A tryptophan, set in a helix among other nonpolar side chains, marked the site studied here on the target, the bacterial ribonuclease VapC. The binder was a helical minibinder of 74 residues. Nothing was measured in a laboratory: structures and outcomes alike were computed.

Target sequence: MTIFVDTGAWYGVADTSDRHHAAASRFYLAEAAPGRFVTSDLVMAEAWTLIASHLGRPAAVRFWETLRDARIPVLPVEATDIEAAWHIAQGFPDQDFSFTDCTSFALMERLGVTEAFAFDRHFLVYRYGANRQRAFRRRPS

Starting binder: MKIKDMNEEQIKEKTFEFIEAGKDKEALRFLMEVQKSEQFKKLKKENIKFGYQINFIAEFLFENGLPEEIKAEQ

Folding the sequences together gives this model.
Amino acid sequence: MTIFVDTGAWYGVADTSDRHHAAASRFYLAEAAPGRFVTSDLVMAEAWTLIASHLGRPAAVRFWETLRDARIPVLPVEATDIEAAWHIAQGFPDQDFSFTDCTSFALMERLGVTEAFAFDRHFLVYRYGANRQRAFRRRPS
Amino acid sequence: MKIKDMNEEQIKEKTFEFIEAGKDKEALRFLMEVQKSEQFKKLKKENIKFGYQINFIAEFLFENGLPEEIKAEQ
Repeated sequence: MTIFVDTGAWYGVADTSDRHHAAASRFYLAEAAPGRFVTSDLVMAEAWTLIASHLGRPAAVRFWETLRDARIPVLPVEATDIEAAWHIAQGFPDQDFSFTDCTSFALMERLGVTEAFAFDRHFLVYRYGANRQRAFRRRPS
Repeated sequence: MKIKDMNEEQIKEKTFEFIEAGKDKEALRFLMEVQKSEQFKKLKKENIKFGYQINFIAEFLFENGLPEEIKAEQ
């Protein structure tokens, strides 16, 4: 039921020029509900930085205000998540997973969150569980 | 169609039609009219999820700031 929101999803709705803007906006409009969306502190930091860099600080502050007003849980990435993220990165040496991606995967596994609101192909590529048989469901699909 | 006669789905579809057309300021203007309407008060009382959805997307429909009318109200 809970969906983890990746940086590209936050950025996509915030920037009307982004190629994913229409799809991101439609998904938010269709799926937003109290308790439906969560994100991490590292994703929030990455999204804020990207919005500030490309759209200016007022837009980044507005993004922050929106997360607060909507009461979006911003979950802390814990030391154990960072340790797990290290092993994820080592297990996929042929993939260009960012540090944030690896921590998002680790956090999602620990919390049992299996759905991601994302546009990054890395959320389609990552595999976990016994014999790497499990995958996250990337939304929208 | 007047907002007082629109249901939840009609409001969402009109919002998305503006967004699909690249008319985000028009979408925001429409949602602000919705947010001020008695129809919205009725619809969100019946379905709090709908109220959340409208408010959430309205917050995100800015590229570089609030329309001038909104700024004057703050």

At the start, the binder's fourth helix laid F56 and F60 on a surface that included target W10, Y28 and F63, while its first helix met target A22, S25, R26 and L29. Each trial altered the best binder so far, called the reference, and was compared with it. All substitutions were in the binder.

Trial 1 made I54H in the fourth helix, where the isoleucine only grazed target L29. With this variant, the binder was predicted to hold the target more loosely. No reliable bound arrangement emerged. So marginal a contact hardly explained the loss, though histidine may have disturbed the binder's own packing.

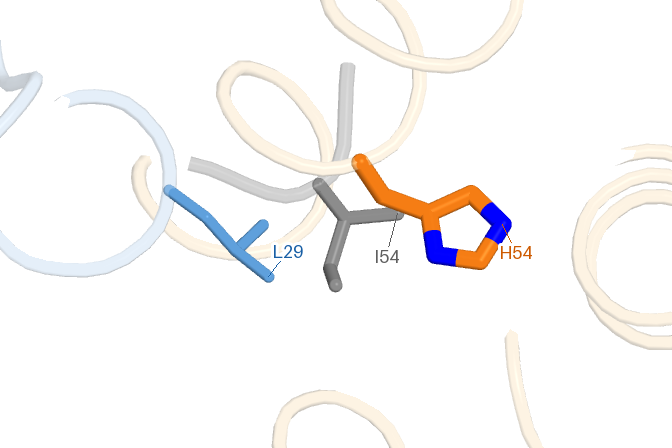
I54H beside target L29, with the old side chain in gray, the new one in orange and the target in blue. The close-ups each come from a single predicted structure, whose polar contacts are dashed; the discussion ignores those that don't recur across predictions.

Trial 2 made E63L, replacing a fourth-helix glutamate that brushed target A14, D15, L55, A59 and R62. Binding was expected to increase greatly, and the variant became the reference. The leucine settled against target A14, R62 and F63, while binder N64 reached target T16 and binder I19 left target A22. Leucine probably suited this largely nonpolar patch because it could be buried without the cost of stripping water from a charge.

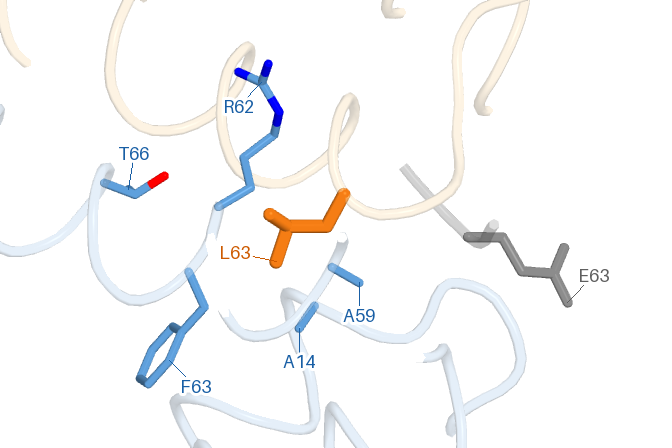
E63L among target A14, A59, R62, F63 and T66, with the old binder laid onto the new pose.

Trial 3 made Y52Q. The tyrosine, in the fourth helix, lay against target A32, A33, P34 and A70 and hydrogen-bonded to the A70 backbone. Grafting Y52Q onto the reference greatly loosened its predicted grip. The binder could not be placed with confidence, which suggested that this reference relied on contacts the smaller glutamine could not supply.

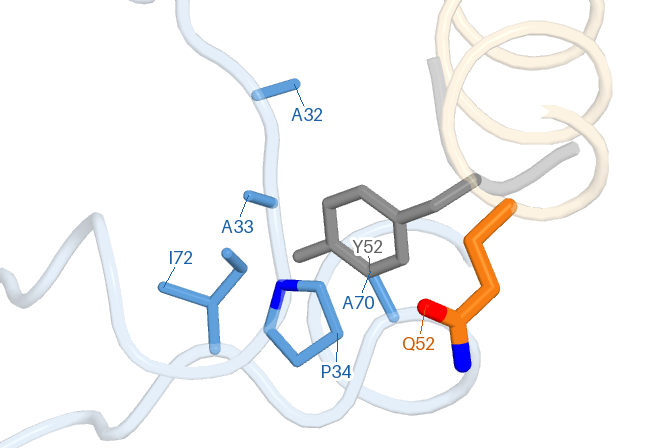
Y52Q beside target A32, A33, P34, A70 and I72.

Trial 4, Y52S/F60A, replaced the same tyrosine along with a phenylalanine that touched target W10, V13, A14, F63 and T66. The variant's modelled engagement with the target faded sharply, leaving no dependable structure of the complex. Removing both rings presumably cost much buried surface, but the blame could not be divided between the substitutions.

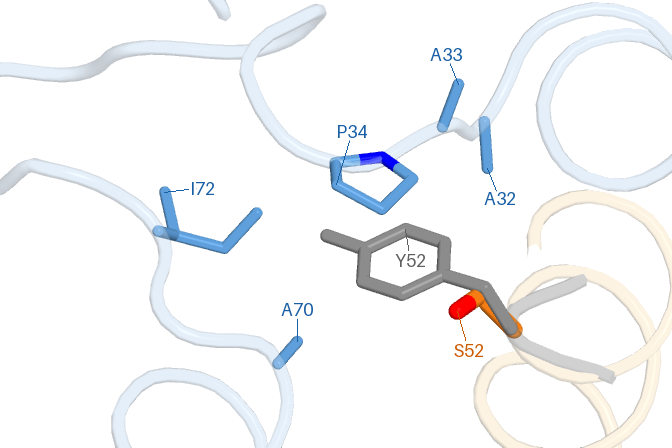
Y52S near target A32, A33, P34 and A70, with the variant laid onto the earlier design's pose.

Trial 5, F56Y, added a hydroxyl to a ring that rested on target W10, Y28, F37 and A70. The prediction was a severe impairment, and the binder's position became uncertain. A buried hydroxyl needs a hydrogen-bond partner, which this mostly hydrophobic pocket may not have offered.

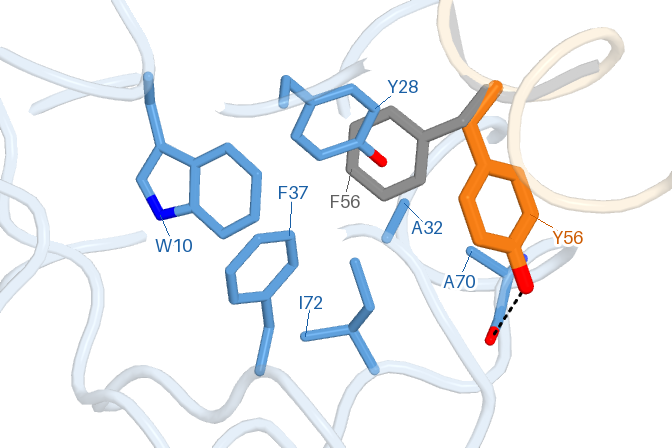
F56Y among target W10, Y28, A32, F37, A70 and I72.

Trial 6, I54M/L63Y, changed the isoleucine near target L29 and the leucine against target A14, R62 and F63. Computed binding moved steeply downward, with no trustworthy complex to inspect. Tyrosine may have been too bulky for the leucine's place, although the methionine could also have contributed.

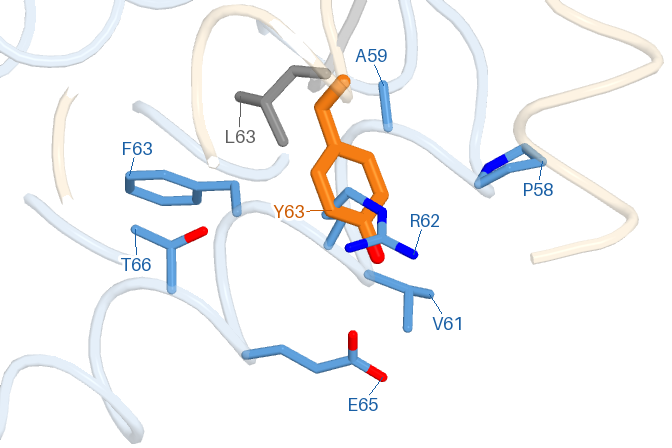
L63Y near target A59, R62, F63 and T66, with the variant laid onto the earlier design's pose.

Trial 7, D24K/L63V, shortened that leucine and reversed the charge of a second-helix aspartate that touched target T16 and hydrogen-bonded to target H21. The binder was predicted to hold far more loosely and had no well-defined placement. Either the loss of the aspartate's bond or the shorter reach of valine could have been responsible.

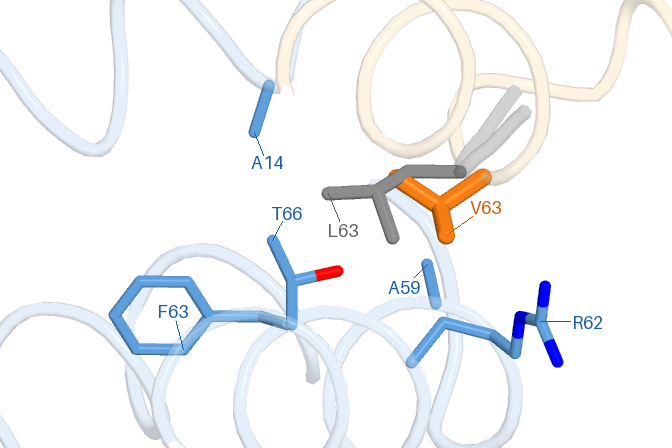
L63V among target A14, A59, R62, F63 and T66.

Trial 8, F60M, replaced the ring lying on target W10, V13, A14, F63 and T66. Binding was expected to increase, and the substitution was carried forward with E63L. Methionine kept all those partners except W10. Binder F56 gained target V13 and L67, and binder I19 regained target A22, although binder D24 lost its bond to target H21 and binder Y52 left target A32 and A33. The flexible, nonpolar chain probably let neighbouring side chains seat better.

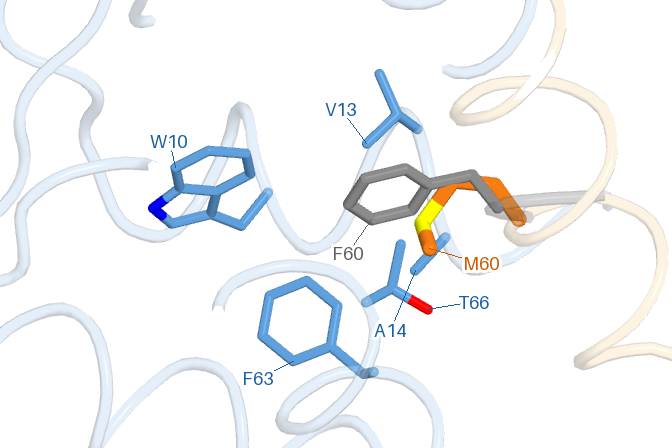
F60M among target W10, V13, A14, F63 and T66.

Trial 9 made L63I, at a leucine that now touched target A14, A59 and R62. The substitution left the predicted grip about the same, and the reference kept leucine. Isoleucine retained A59 and R62 but not A14, so a nonpolar residue of equal size seemed adequate.

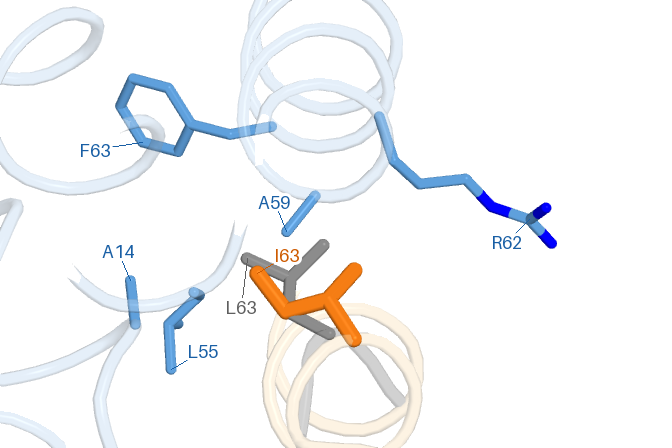
L63I among target A14, L55, A59, R62 and F63.

Trial 10, N64Q, lengthened a fourth-helix asparagine that hydrogen-bonded to the backbone of target A14 and T16 and to the T16 side chain, against which it also rested. Modelled engagement weakened. Glutamine kept the T16 interactions but lost the bond to A14, and binder I19 left target S25. New contacts from binder D24 to target T16 and binder L66 to target P58 did not compensate. The longer side chain probably carried the amide out of register.

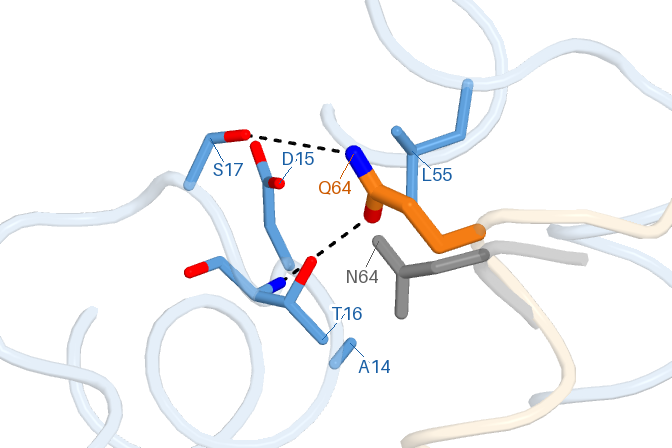
N64Q beside target A14, D15, T16, S17 and L55.

Trial 11 made F16M in the first helix, where the ring leaned on target A22 and R26. The prediction was an improvement, and this variant became the reference. Methionine kept both partners and added target S25 and L29, while binder I19 gave up S25. A pliable chain apparently followed the target helix better than a rigid ring.

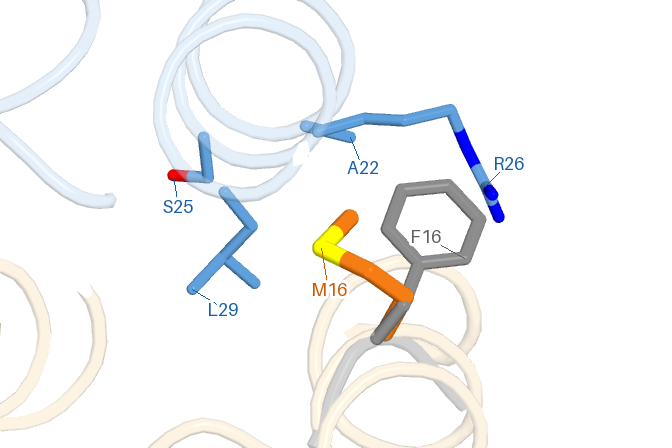
F16M against target A22, S25, R26 and L29.

Trial 12, K49A, trimmed a fourth-helix lysine that touched target A33. Computed binding moved neither up nor down to any real extent, and the reference stood. Alanine still reached A33, binder I48 met target P34, and binder D24 hydrogen-bonded to target T16. The lysine's length and charge thus seemed dispensable.

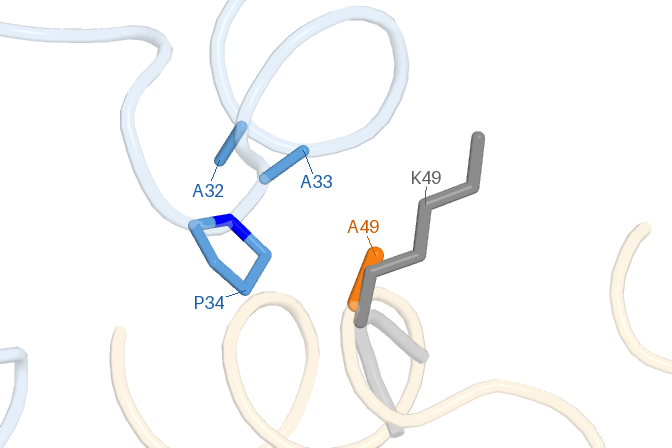
K49A beside target A32, A33 and P34.

Trial 13, K12F, replaced a first-helix lysine that lay along target L29 and hydrogen-bonded to its backbone. The binder was predicted to hold much more loosely. Phenylalanine touched target R26, L29 and A30, and binder E13 formed a salt bridge with target R26, but the backbone bond was gone. That bond was probably worth more than the broader packing.

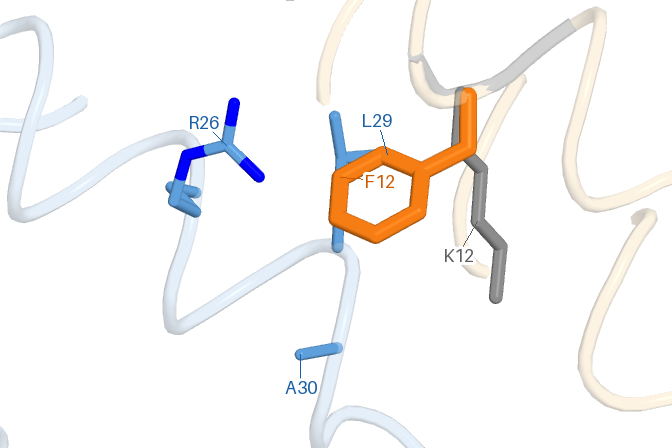
K12F against target R26, L29 and A30.

Trial 14 made Y52K, at a tyrosine that by then touched only target P34. Grafting it onto the reference left the predicted grip essentially unchanged, and it was not kept. The new lysine found no lasting partner, and binder Q53 lost its packing against target A32. However, binder K49 gained target A32 and P34, and binder E13 paired with target R26. The contrast with Y52Q may have reflected the tyrosine's diminished role, though both the background and the replacement differed.

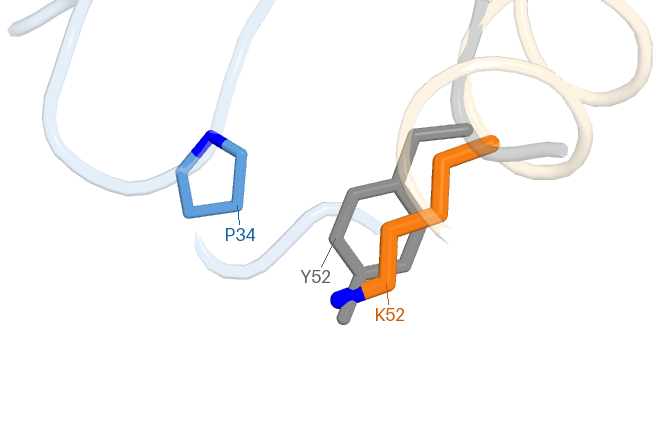
Y52K beside target P34.

Trial 15, N64Y, put a ring in place of the amide bonded to target A14 and T16. Modelled engagement declined. Tyrosine lay against target T16 and L55, and binder E13 again paired with target R26, but the asparagine's hydrogen bonds vanished. Packing appeared to be a poor exchange for them.

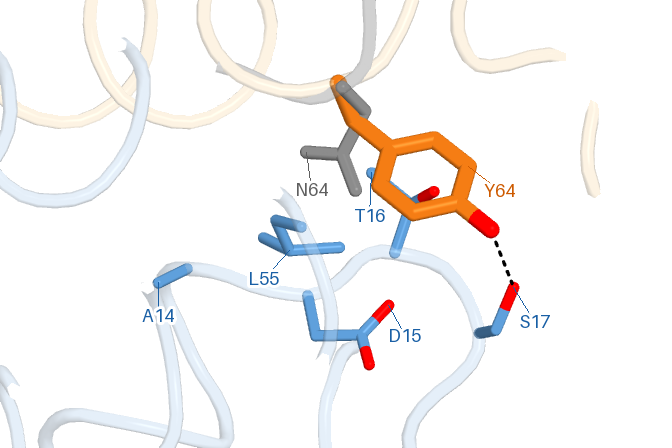
N64Y beside target A14, D15, T16, S17 and L55.

Trial 16, N64D, gave that same partner of target A14 and T16 a negative charge with little change in shape. Computed binding moved downward. Aspartate still touched and bonded to the T16 side chain, but lost both backbone bonds and sat near the like charge of target D15. Taken together, the variants here suggested a need for a short, neutral amide, able to both donate and accept hydrogen bonds.

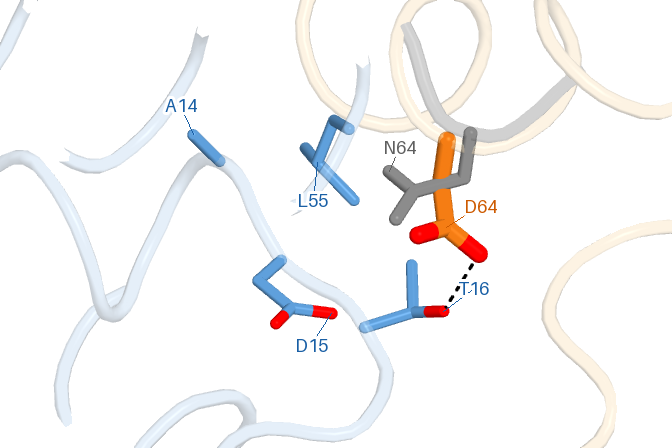
N64D beside target A14, D15, T16 and L55.

Trial 17, F62K/P67E, replaced a fourth-helix phenylalanine resting on target R62 and a fifth-helix proline with no persistent target contact. Binding was expected to increase, and both substitutions entered the reference. Binder E67 formed a salt bridge with target R62, binder K62 stayed against that arginine despite their like charges, and binder E13 paired with target R26. The salt bridges plausibly outweighed the repulsion, but neither substitution was tested alone.

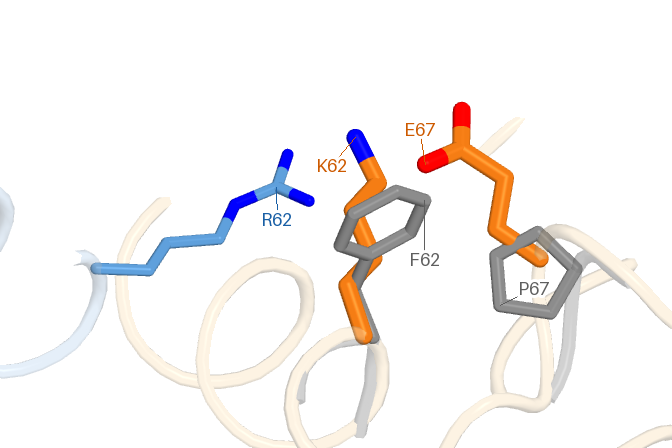
F62K/P67E around target R62.

Trial 18, M60R, replaced the methionine lying on target V13, A14, F63 and T66. The substitution greatly loosened the predicted grip. Arginine hydrogen-bonded to T66 but lost A14, and binder F56 parted from target V13 and L67. Binder D24 and Y52 recovered their earlier contacts without rescuing the variant. Placing a charge on a patch that had accepted phenylalanine and methionine was the likely cost.

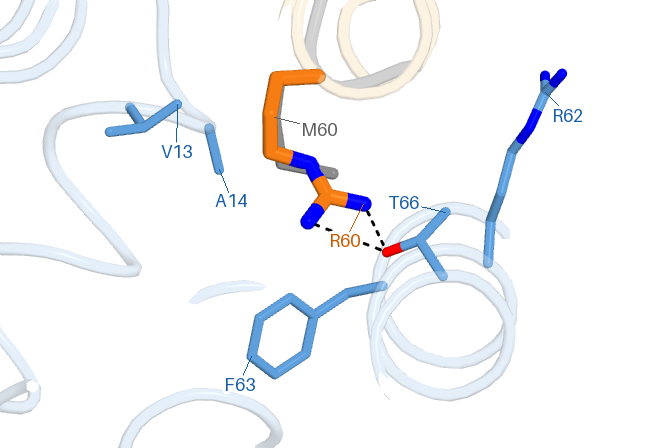
M60R among target V13, A14, R62, F63 and T66.

The best design overall was the variant from trial 17. It carried F16M/F60M/F62K/E63L/P67E, had a confidently modelled interface and ranked far above the start in predicted binding.

Final binder: MKIKDMNEEQIKEKTMEFIEAGKDKEALRFLMEVQKSEQFKKLKKENIKFGYQINFIAEMLKLNGLEEEIKAEQ

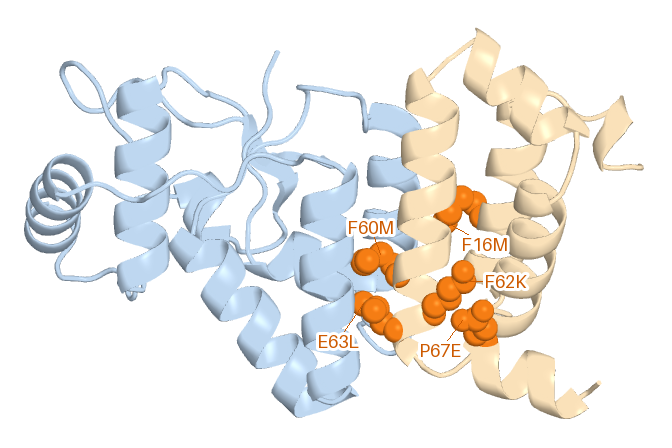
The final complex, with the target in pale blue, the binder in pale orange and the side chains that differ from the start as orange spheres.

Against this target, the predictions favored a nonpolar core on the binder's fourth helix: phenylalanine at 56 against target W10 and Y28, methionine at 60 against target V13 and F63, and leucine or isoleucine at 63 against target A59 and R62. Methionine at binder position 16 extended the packing toward target L29. Around this core they favored polar groups that reached the target backbone, namely lysine at 12 and asparagine at 64, along with the pairing of lysine at 62 and glutamate at 67 beside target R62. Binder position 49 tolerated alanine, whereas a change at 52 was tolerated only in a design where the tyrosine had already lost most of its contacts. The predictions argued against charge at binder positions 60 and 63, a hydroxyl on the ring at 56, histidine at 54, and trading a backbone hydrogen bond at 12 or 64 for aromatic packing.